# Shaping a nanobody against a HicB-like antitoxin

Our target was a Chloroflexota protein containing a HicB-like antitoxin domain, and the sequence used may cover just one domain.

Target sequence: MRRIIIHRSDPDEEVPYWVECPSLGIASMGESIDDAIRMIREAIALHIEDLIAHGEPVPPPDSASIPAEQSLVVDA

Starting nanobody: EVQLVESGGGLVQAGGSLRLFCAASGFTVSSHYMAWLRQAPGKRREWVALIATPGLPQYAKSVKDRFTISRDNAKNTVSLQMNSLKPEDTAIYFCAKVDFSRGVRFDSWGQGTQVTVSS

Co-folded model of the target and the binder:
């Protein structure tokens, strides 16, 4: 379970939403809120798999400080 | 000096395939998010594929299951395999380095490579 932050891009940018997972230091994007959630869930799962495959530590879900009211929790 | 050079475009019939290549210099593709963007005449530039660090790919819905982005860290290149091409895939394709630090910023420095899909 990890917190994410969804941001609305400026109207003139190519992608209307971007999304970050601060505990892992990764980001993704989407054409809608649902698409952004799908994209970051995929990115989280893939990043964790890669950390494990390379014997690197997986940062705990609360390893980055973010306000709860600015974040969502996703099951990845 | 940072450079991205796209190649591999051309004219192809609908249903056909092309493979695009992007040679990067001045930075390591393995250390950055990389993307393919495209721009059709009279339209906004749109993203089509994204590859993260470490690199599993993600795709726009319009190209998912037809396009495959990959990275060759030894050659410092990114490629886009495009299958089942449709006339609506006709565009100039650009390789880009992606920066999420202040929003989504696509840094595309190359001339792009033209893909034309005839019906």
């Amino acid at each position: 379970m990890r917190r994410i932050i969804i941001h609305r891009s400026d109207p003139d940018e190519e992608v209307p939403y971007w999304v970050e997972c601060p505990s892992l230091g990764i980001a993704s994007m989407g054409e809608s809120i649902d698409d952004a959630i799908r994209m970051i869930r995929e990115a989280i799962a893939l990043h964790i798999e890669d950390l494990i495959a390379h014997g690197e530590p997986v940062p705990p879900p609360d390893s980055a400080s973010i306000p709860a009211e600015q974040s969502l929790v996703v099951d990845a | 000096e940072v450079q991205l050079v796209e190649s591999g475009g051309g004219l192809v019939q609908a249903g056909g395939s092309l493979r695009l290549f992007c040679a990067a210099s001045g930075f390591t593709v393995s250390s950055h998010y990389m993307a393919w963007l495209r721009q059709a005449p009279g339209k906004r530039r749109e993203w089509v594929a994204l590859i993260a660090t470490p690199g599993l790919p993600q795709y726009a819905k319009s190209v998912k299951d037809r396009f495959t982005i990959s990275r060759d860290n030894a050659k410092n290149t990114v490629s886009l395999q495009m299958n089942s091409l449709k006339p609506e895939d006709t565009a100039i394709y650009f390789c880009a380095k992606v920066d999420f630090s202040r929003g989504v910023r696509f840094d595309s420095w190359g001339q792009g490579t033209q893909v034309t899909v005839s019906s």

The site ran from an acidic target loop, D10 to V15, across strands carrying W18, A27, S28 and M29, to a helical face including M39, E42, L46, H47 and D50. Numbering is sequential along each chain, with no antibody scheme applied. All structures and binding effects here were computed, and none was measured.

## Step 1. Y33->T + P54->T

In this mutant, predicted binding diminished. Binder Y33, in CDR1, had hydrogen-bonded to the backbone of target A27, while P54, in CDR2, had rested against target H47 and D50. No reliable pose emerged, so neither threonine could be singled out.

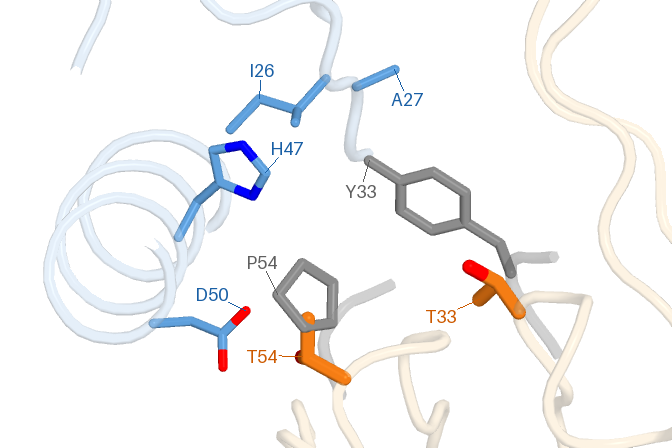
Y33->T and P54->T are shown near target I26, A27, H47 and D50, with old side chains gray, new ones orange and target residues blue. Throughout, dashed lines are the polar contacts of just the one model drawn; the discussion ignores those that don't recur across predictions.

## Step 2. Y33->E + P54->L + Q58->Y + G103->Q

Modelled binding worsened sharply. In CDR2, Q58 had hydrogen-bonded to target S28, E42 and the M39 backbone, whereas G103, in CDR3, had only grazed target W18. The variant could not be placed with confidence, but losing the bonds from binder positions 33 and 58 was a plausible cost.

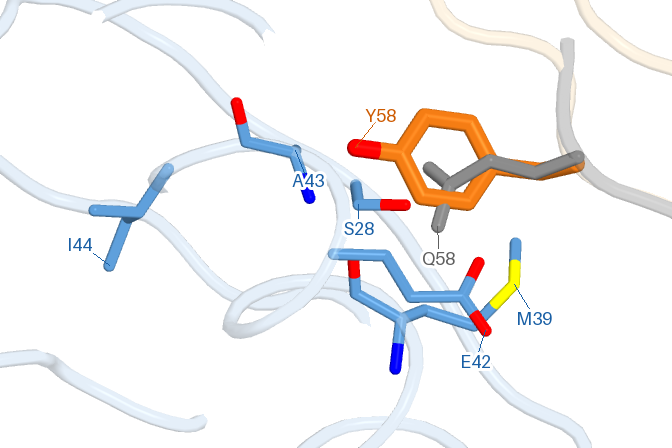
Q58->Y is overlaid on the earlier pose near target S28, M39 and E42.

## Step 3. V104->I

In this variant, predicted recognition was poorer. V104, in CDR3, had nestled against target W18 and M29. Isoleucine added one carbon to a branched side chain, perhaps fitting awkwardly, though its pose was too uncertain to tell.

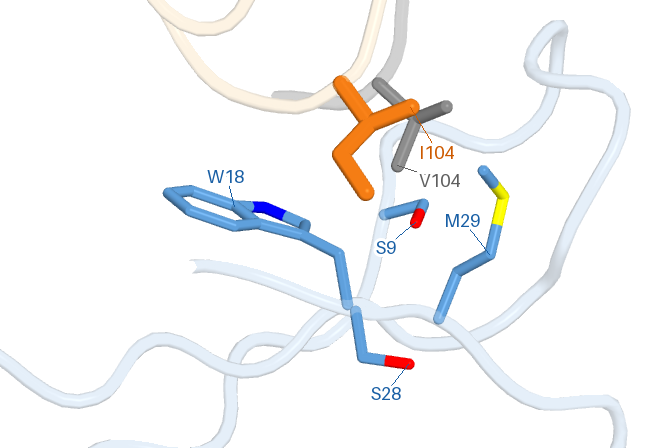
V104->I is shown with target W18, S28 and M29.

## Step 4. Y59->D

The binder bearing this change was predicted to engage about as tightly as the working design, and we kept the original. Y59, in CDR2, had brushed target R38 and M39, and aspartate brushed only M39, suggesting a peripheral position.

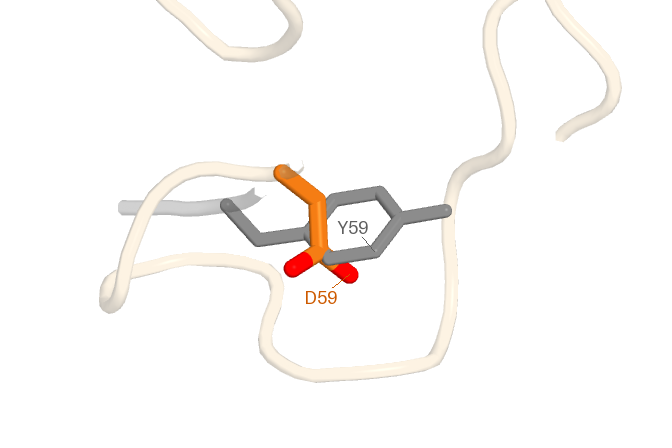
Y59->D is shown with no target residue close enough to draw.

## Step 5. Y33->V + L56->W + F100->W + F106->R

Changed this way, the binder was expected to bind far less strongly. Its CDR3 phenylalanines had covered target V15, W18 and M29, among others, and L56, in CDR2, had met target L46. No dependable pose was found; larger rings and a new charge may have disrupted this largely nonpolar packing.

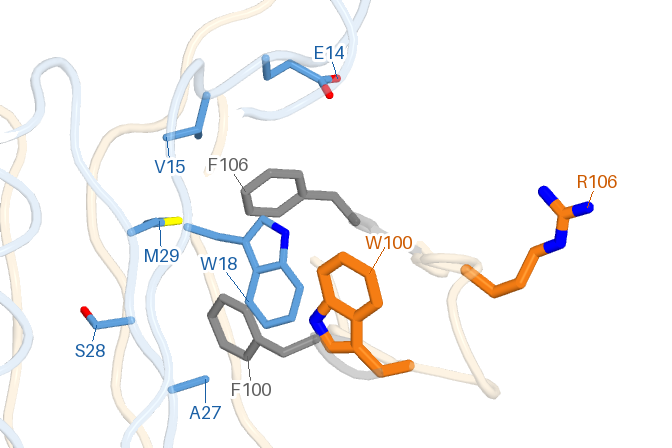
F100->W and F106->R are overlaid on the earlier pose near target E14, V15, W18 and M29.

## Step 6. Q58->Y

In this single mutant, predicted binding was greatly diminished. Glutamine's amide can both donate and accept hydrogen bonds, and here it had bridged the target's strand and helix. A rigid aromatic ring probably could not reproduce that bridge, although its placement remained unresolved.

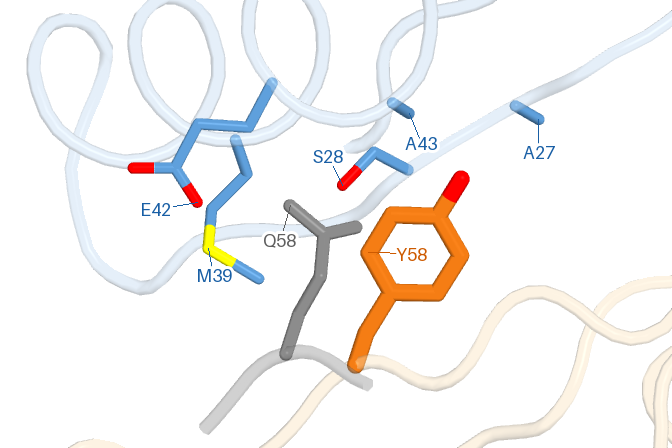
Q58->Y is shown with target S28, M39, E42 and A43.

## Step 7. Q58->V + F100->Y

Computed binding with this pair worsened markedly, and no clear pose emerged. Valine had no side-chain hydrogen bonds to offer, while tyrosine added a hydroxyl to a ring that had lain on target W18 and A27 through M29. Either could have contributed.

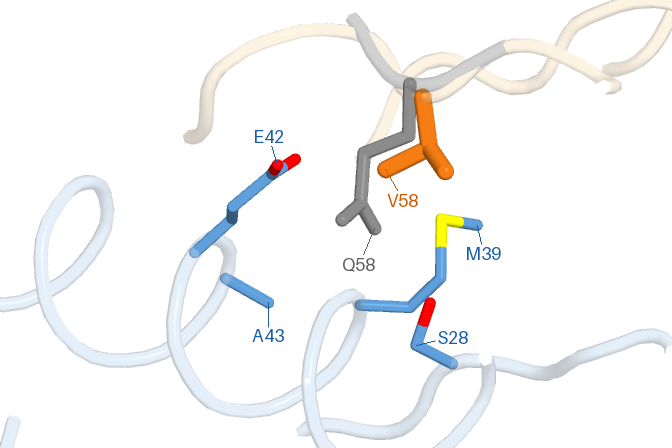
Q58->V is overlaid on the earlier pose near target S28, M39 and E42.

## Step 8. A52->Q + R105->K

In this variant, predicted recognition was better, and it became the working design. A52, in CDR2, had made no steady contact, but the longer glutamine hydrogen-bonded to target S28. Position 105, in CDR3, had no lasting contact before or after.

The pose also shifted. Binder L56 gained packing against target M39 and E42, framework W47 exchanged target M39 for E31, and binder Q58 lost its bond to target S28. The new bond may have helped, but neither change was tested alone.

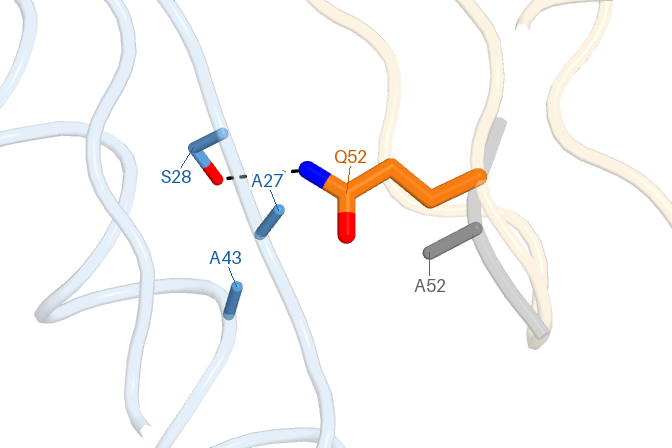
A52->Q is shown with target A27, S28 and A43.

## Step 9. L56->F + Q58->Y + F100->H + R102->Q

The binder bearing these changes was predicted to engage far less tightly than the working design. Its L56 had lain along the target helix, Q58 had bonded to the target M29 backbone, F100 had covered target W18, and R102 had merely skimmed target E13. The new contacts were uncertain, but the loss echoed that of Q58->Y alone.

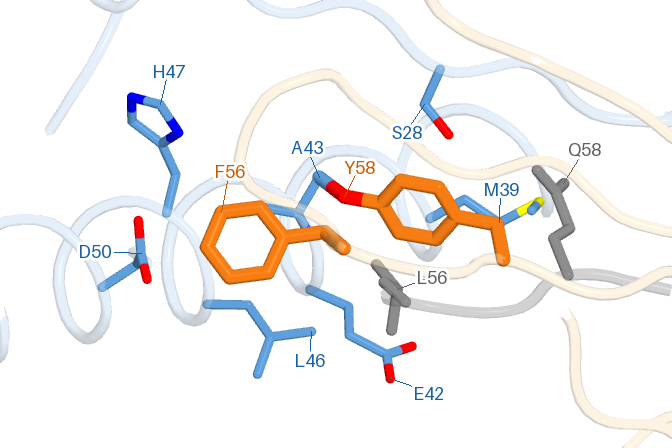
Q58->Y and L56->F are shown with target S28, M39, E42 and L46.

## Step 10. Y33->L + L50->M + L56->V + F106->H

With these changes, the binder was expected to bind about as strongly, and they were not kept. In a shifted pose, L33 packed against target A27 without tyrosine's hydrogen bond, and H106 gave up packing on target E14, V15 and M29. Meanwhile M50, in CDR2, reached target S28 as well as M29, and V56 met target L46 and D50. Gains and losses may have cancelled.

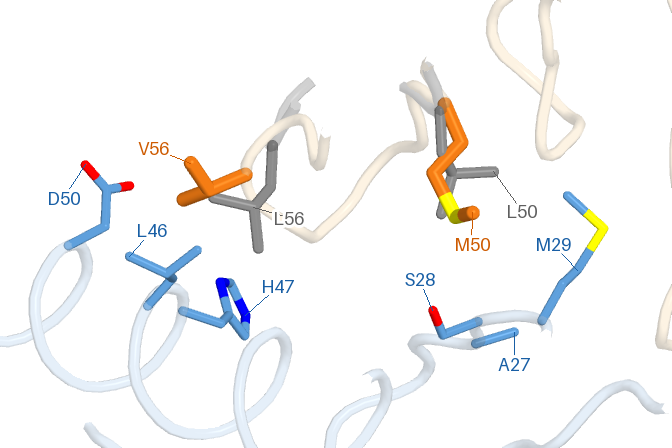
L56->V and L50->M are shown near target S28, M29, L46 and D50, with the old binder overlaid on the new pose.

## Step 11. L50->W + P54->H + V104->M + D107->L

In this mutant, predicted binding was enhanced, and all four changes were carried forward. Where L50 had touched only target M29, tryptophan's broad ring spanned A27, S28 and M29. Binder position 54 moved from target L46 to H47, flexible M104 retained target W18 and M29, and position 107, in CDR3, still had no steady contact.

As the pose shifted, framework L37 and R45 came against target E14. Wider coverage of the target strand was a plausible benefit, though the credit belonged to the set.

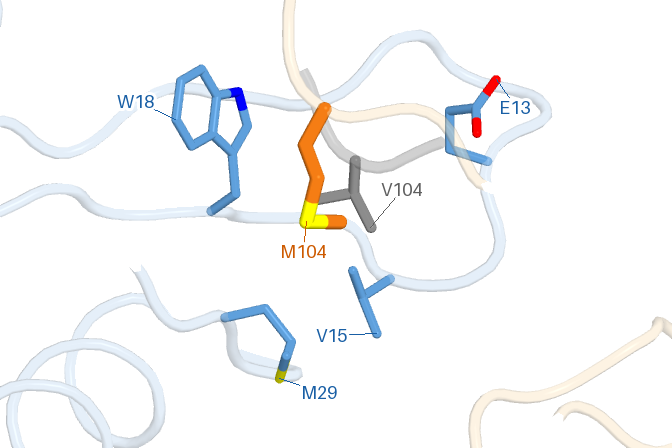
V104->M is shown with target E13, V15, W18 and M29.

## Step 12. Y33->E + L56->E + Q58->G + G103->S

Modelled binding worsened steeply, leaving no trustworthy pose. Glycine removed the binder's bridging amide, and glutamates replaced side chains that had packed against target A27, A43 and L46. Those nonpolar surfaces probably offered little compensation for burying a charge.

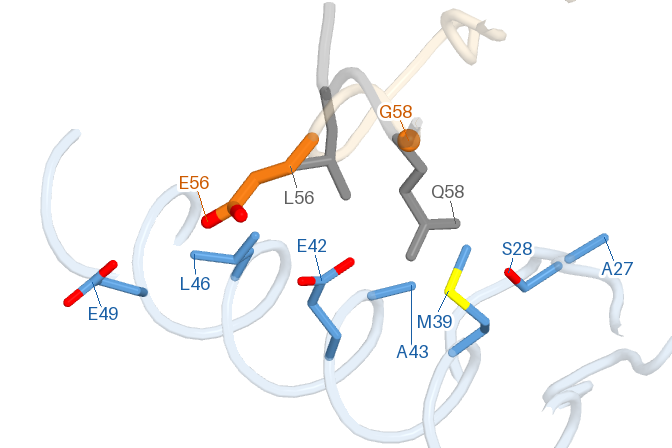
Q58->G and L56->E are overlaid on the earlier pose near target S28, M39, E42 and L46.

## Step 13. W50->L + H54->P + M104->F + F106->Y

In this variant, predicted recognition was far poorer. L50 retreated to target M29, P54 only grazed target H47 and D50, and Y106 kept target E14. F104 touched more of the strand than methionine had, yet binder F100 lost target W18, and binder Q58 lost its bond to target E42. The added ring may have competed with F100 for space.

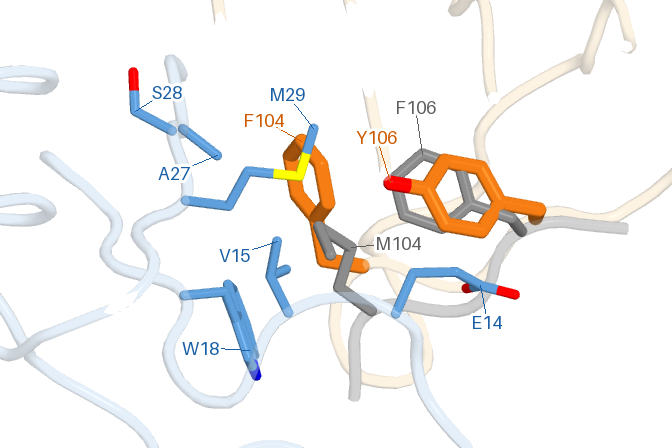
M104->F and F106->Y are shown with target E14, W18, A27 and M29.

## Step 14. Q58->L + M104->V

The binder bearing this pair was predicted to engage much less tightly than the working design. Leucine, similar in size to glutamine but nonpolar, lost the hydrogen bonds and scarcely reached target S28 and M39. The shorter V104 kept target W18 but lost M29. Both losses could have mattered.

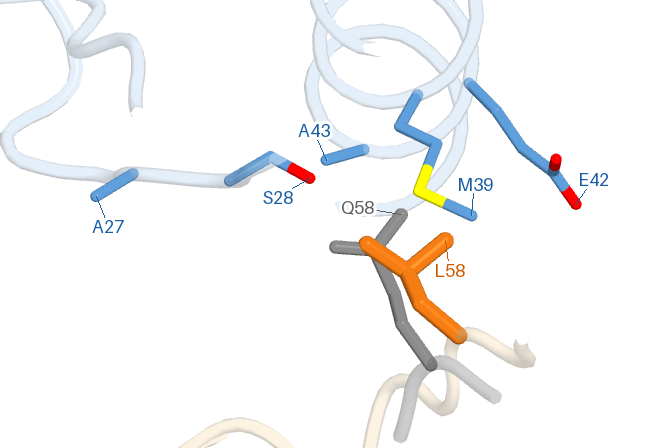
Q58->L is shown with target S28, M39 and E42.

## Step 15. Q52->D

Changed this way, the binder was expected to bind more strongly, and it became the working design. By then Q52 only brushed target I26, A27 and A43. Aspartate made no steady contact, and binder Y33 lost its packing against target A27, so the contacts did not explain the gain.

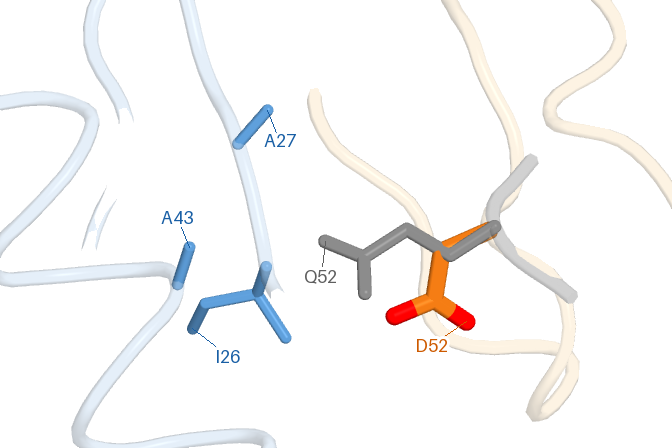
Q52->D is shown with target I26, A27 and A43.

## Step 16. W50->L + H54->P

In this mutant, predicted binding diminished, so the working design stood. Leucine gave up target A27 and S28, and proline barely reached target H47. Binder Q58 traded its bonds to target M39 and E42 for one to the A27 backbone. This supported W50 and H54 as a pair, without separating them.

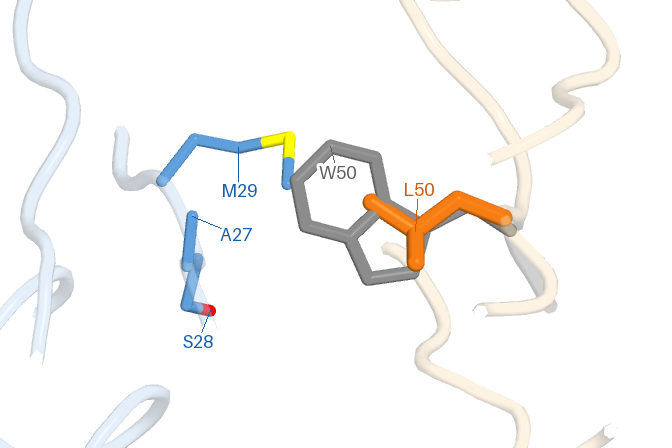
W50->L is shown with target A27, S28 and M29.

## What the predictions favored

The best design came from step 15 and carried L50->W + A52->D + P54->H + V104->M + R105->K + D107->L. Its predicted binding was far better than the starting nanobody's, with a confidently modelled interface.

Final sequence: EVQLVESGGGLVQAGGSLRLFCAASGFTVSSHYMAWLRQAPGKRREWVAWIDTHGLPQYAKSVKDRFTISRDNAKNTVSLQMNSLKPEDTAIYFCAKVDFSRGMKFLSWGQGTQVTVSS

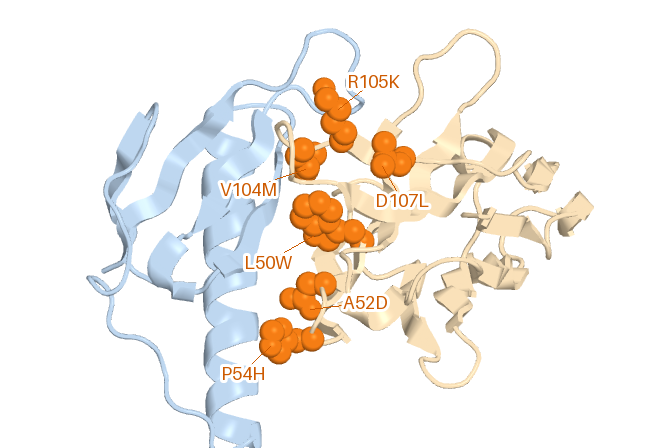
The final complex is shown with the target pale blue, the binder pale orange and side chains that differ from the start as orange spheres.

Above all, the predictions favored glutamine at binder position 58, bridging target S28, M39 and E42. Every variant replacing it fared far worse, although only tyrosine was tested alone. Over the target's strands they favored broad nonpolar side chains, with W47, W50, F100 and flexible M104 covering target W18 and A27 through M29. Along the helix, binder H54 and L56 together met target L46, H47 and D50.

At the edges, the favored design paired binder K105 with target D10 and E13, and framework K64 with target E42, while framework R44 bonded to the acidic loop's backbone. Aspartate was preferred to glutamine at binder position 52, for unclear reasons. Binder positions 33, 56 and 106 tolerated some substitution in combination.

The predictions argued against losing the amide at 58, placing isoleucine at 104, or shrinking 50 and 54 together. More tentatively, because those changes came in groups, they disfavored replacing F100, adding aromatic bulk at 56 or 104, and putting acids at 33 or 56.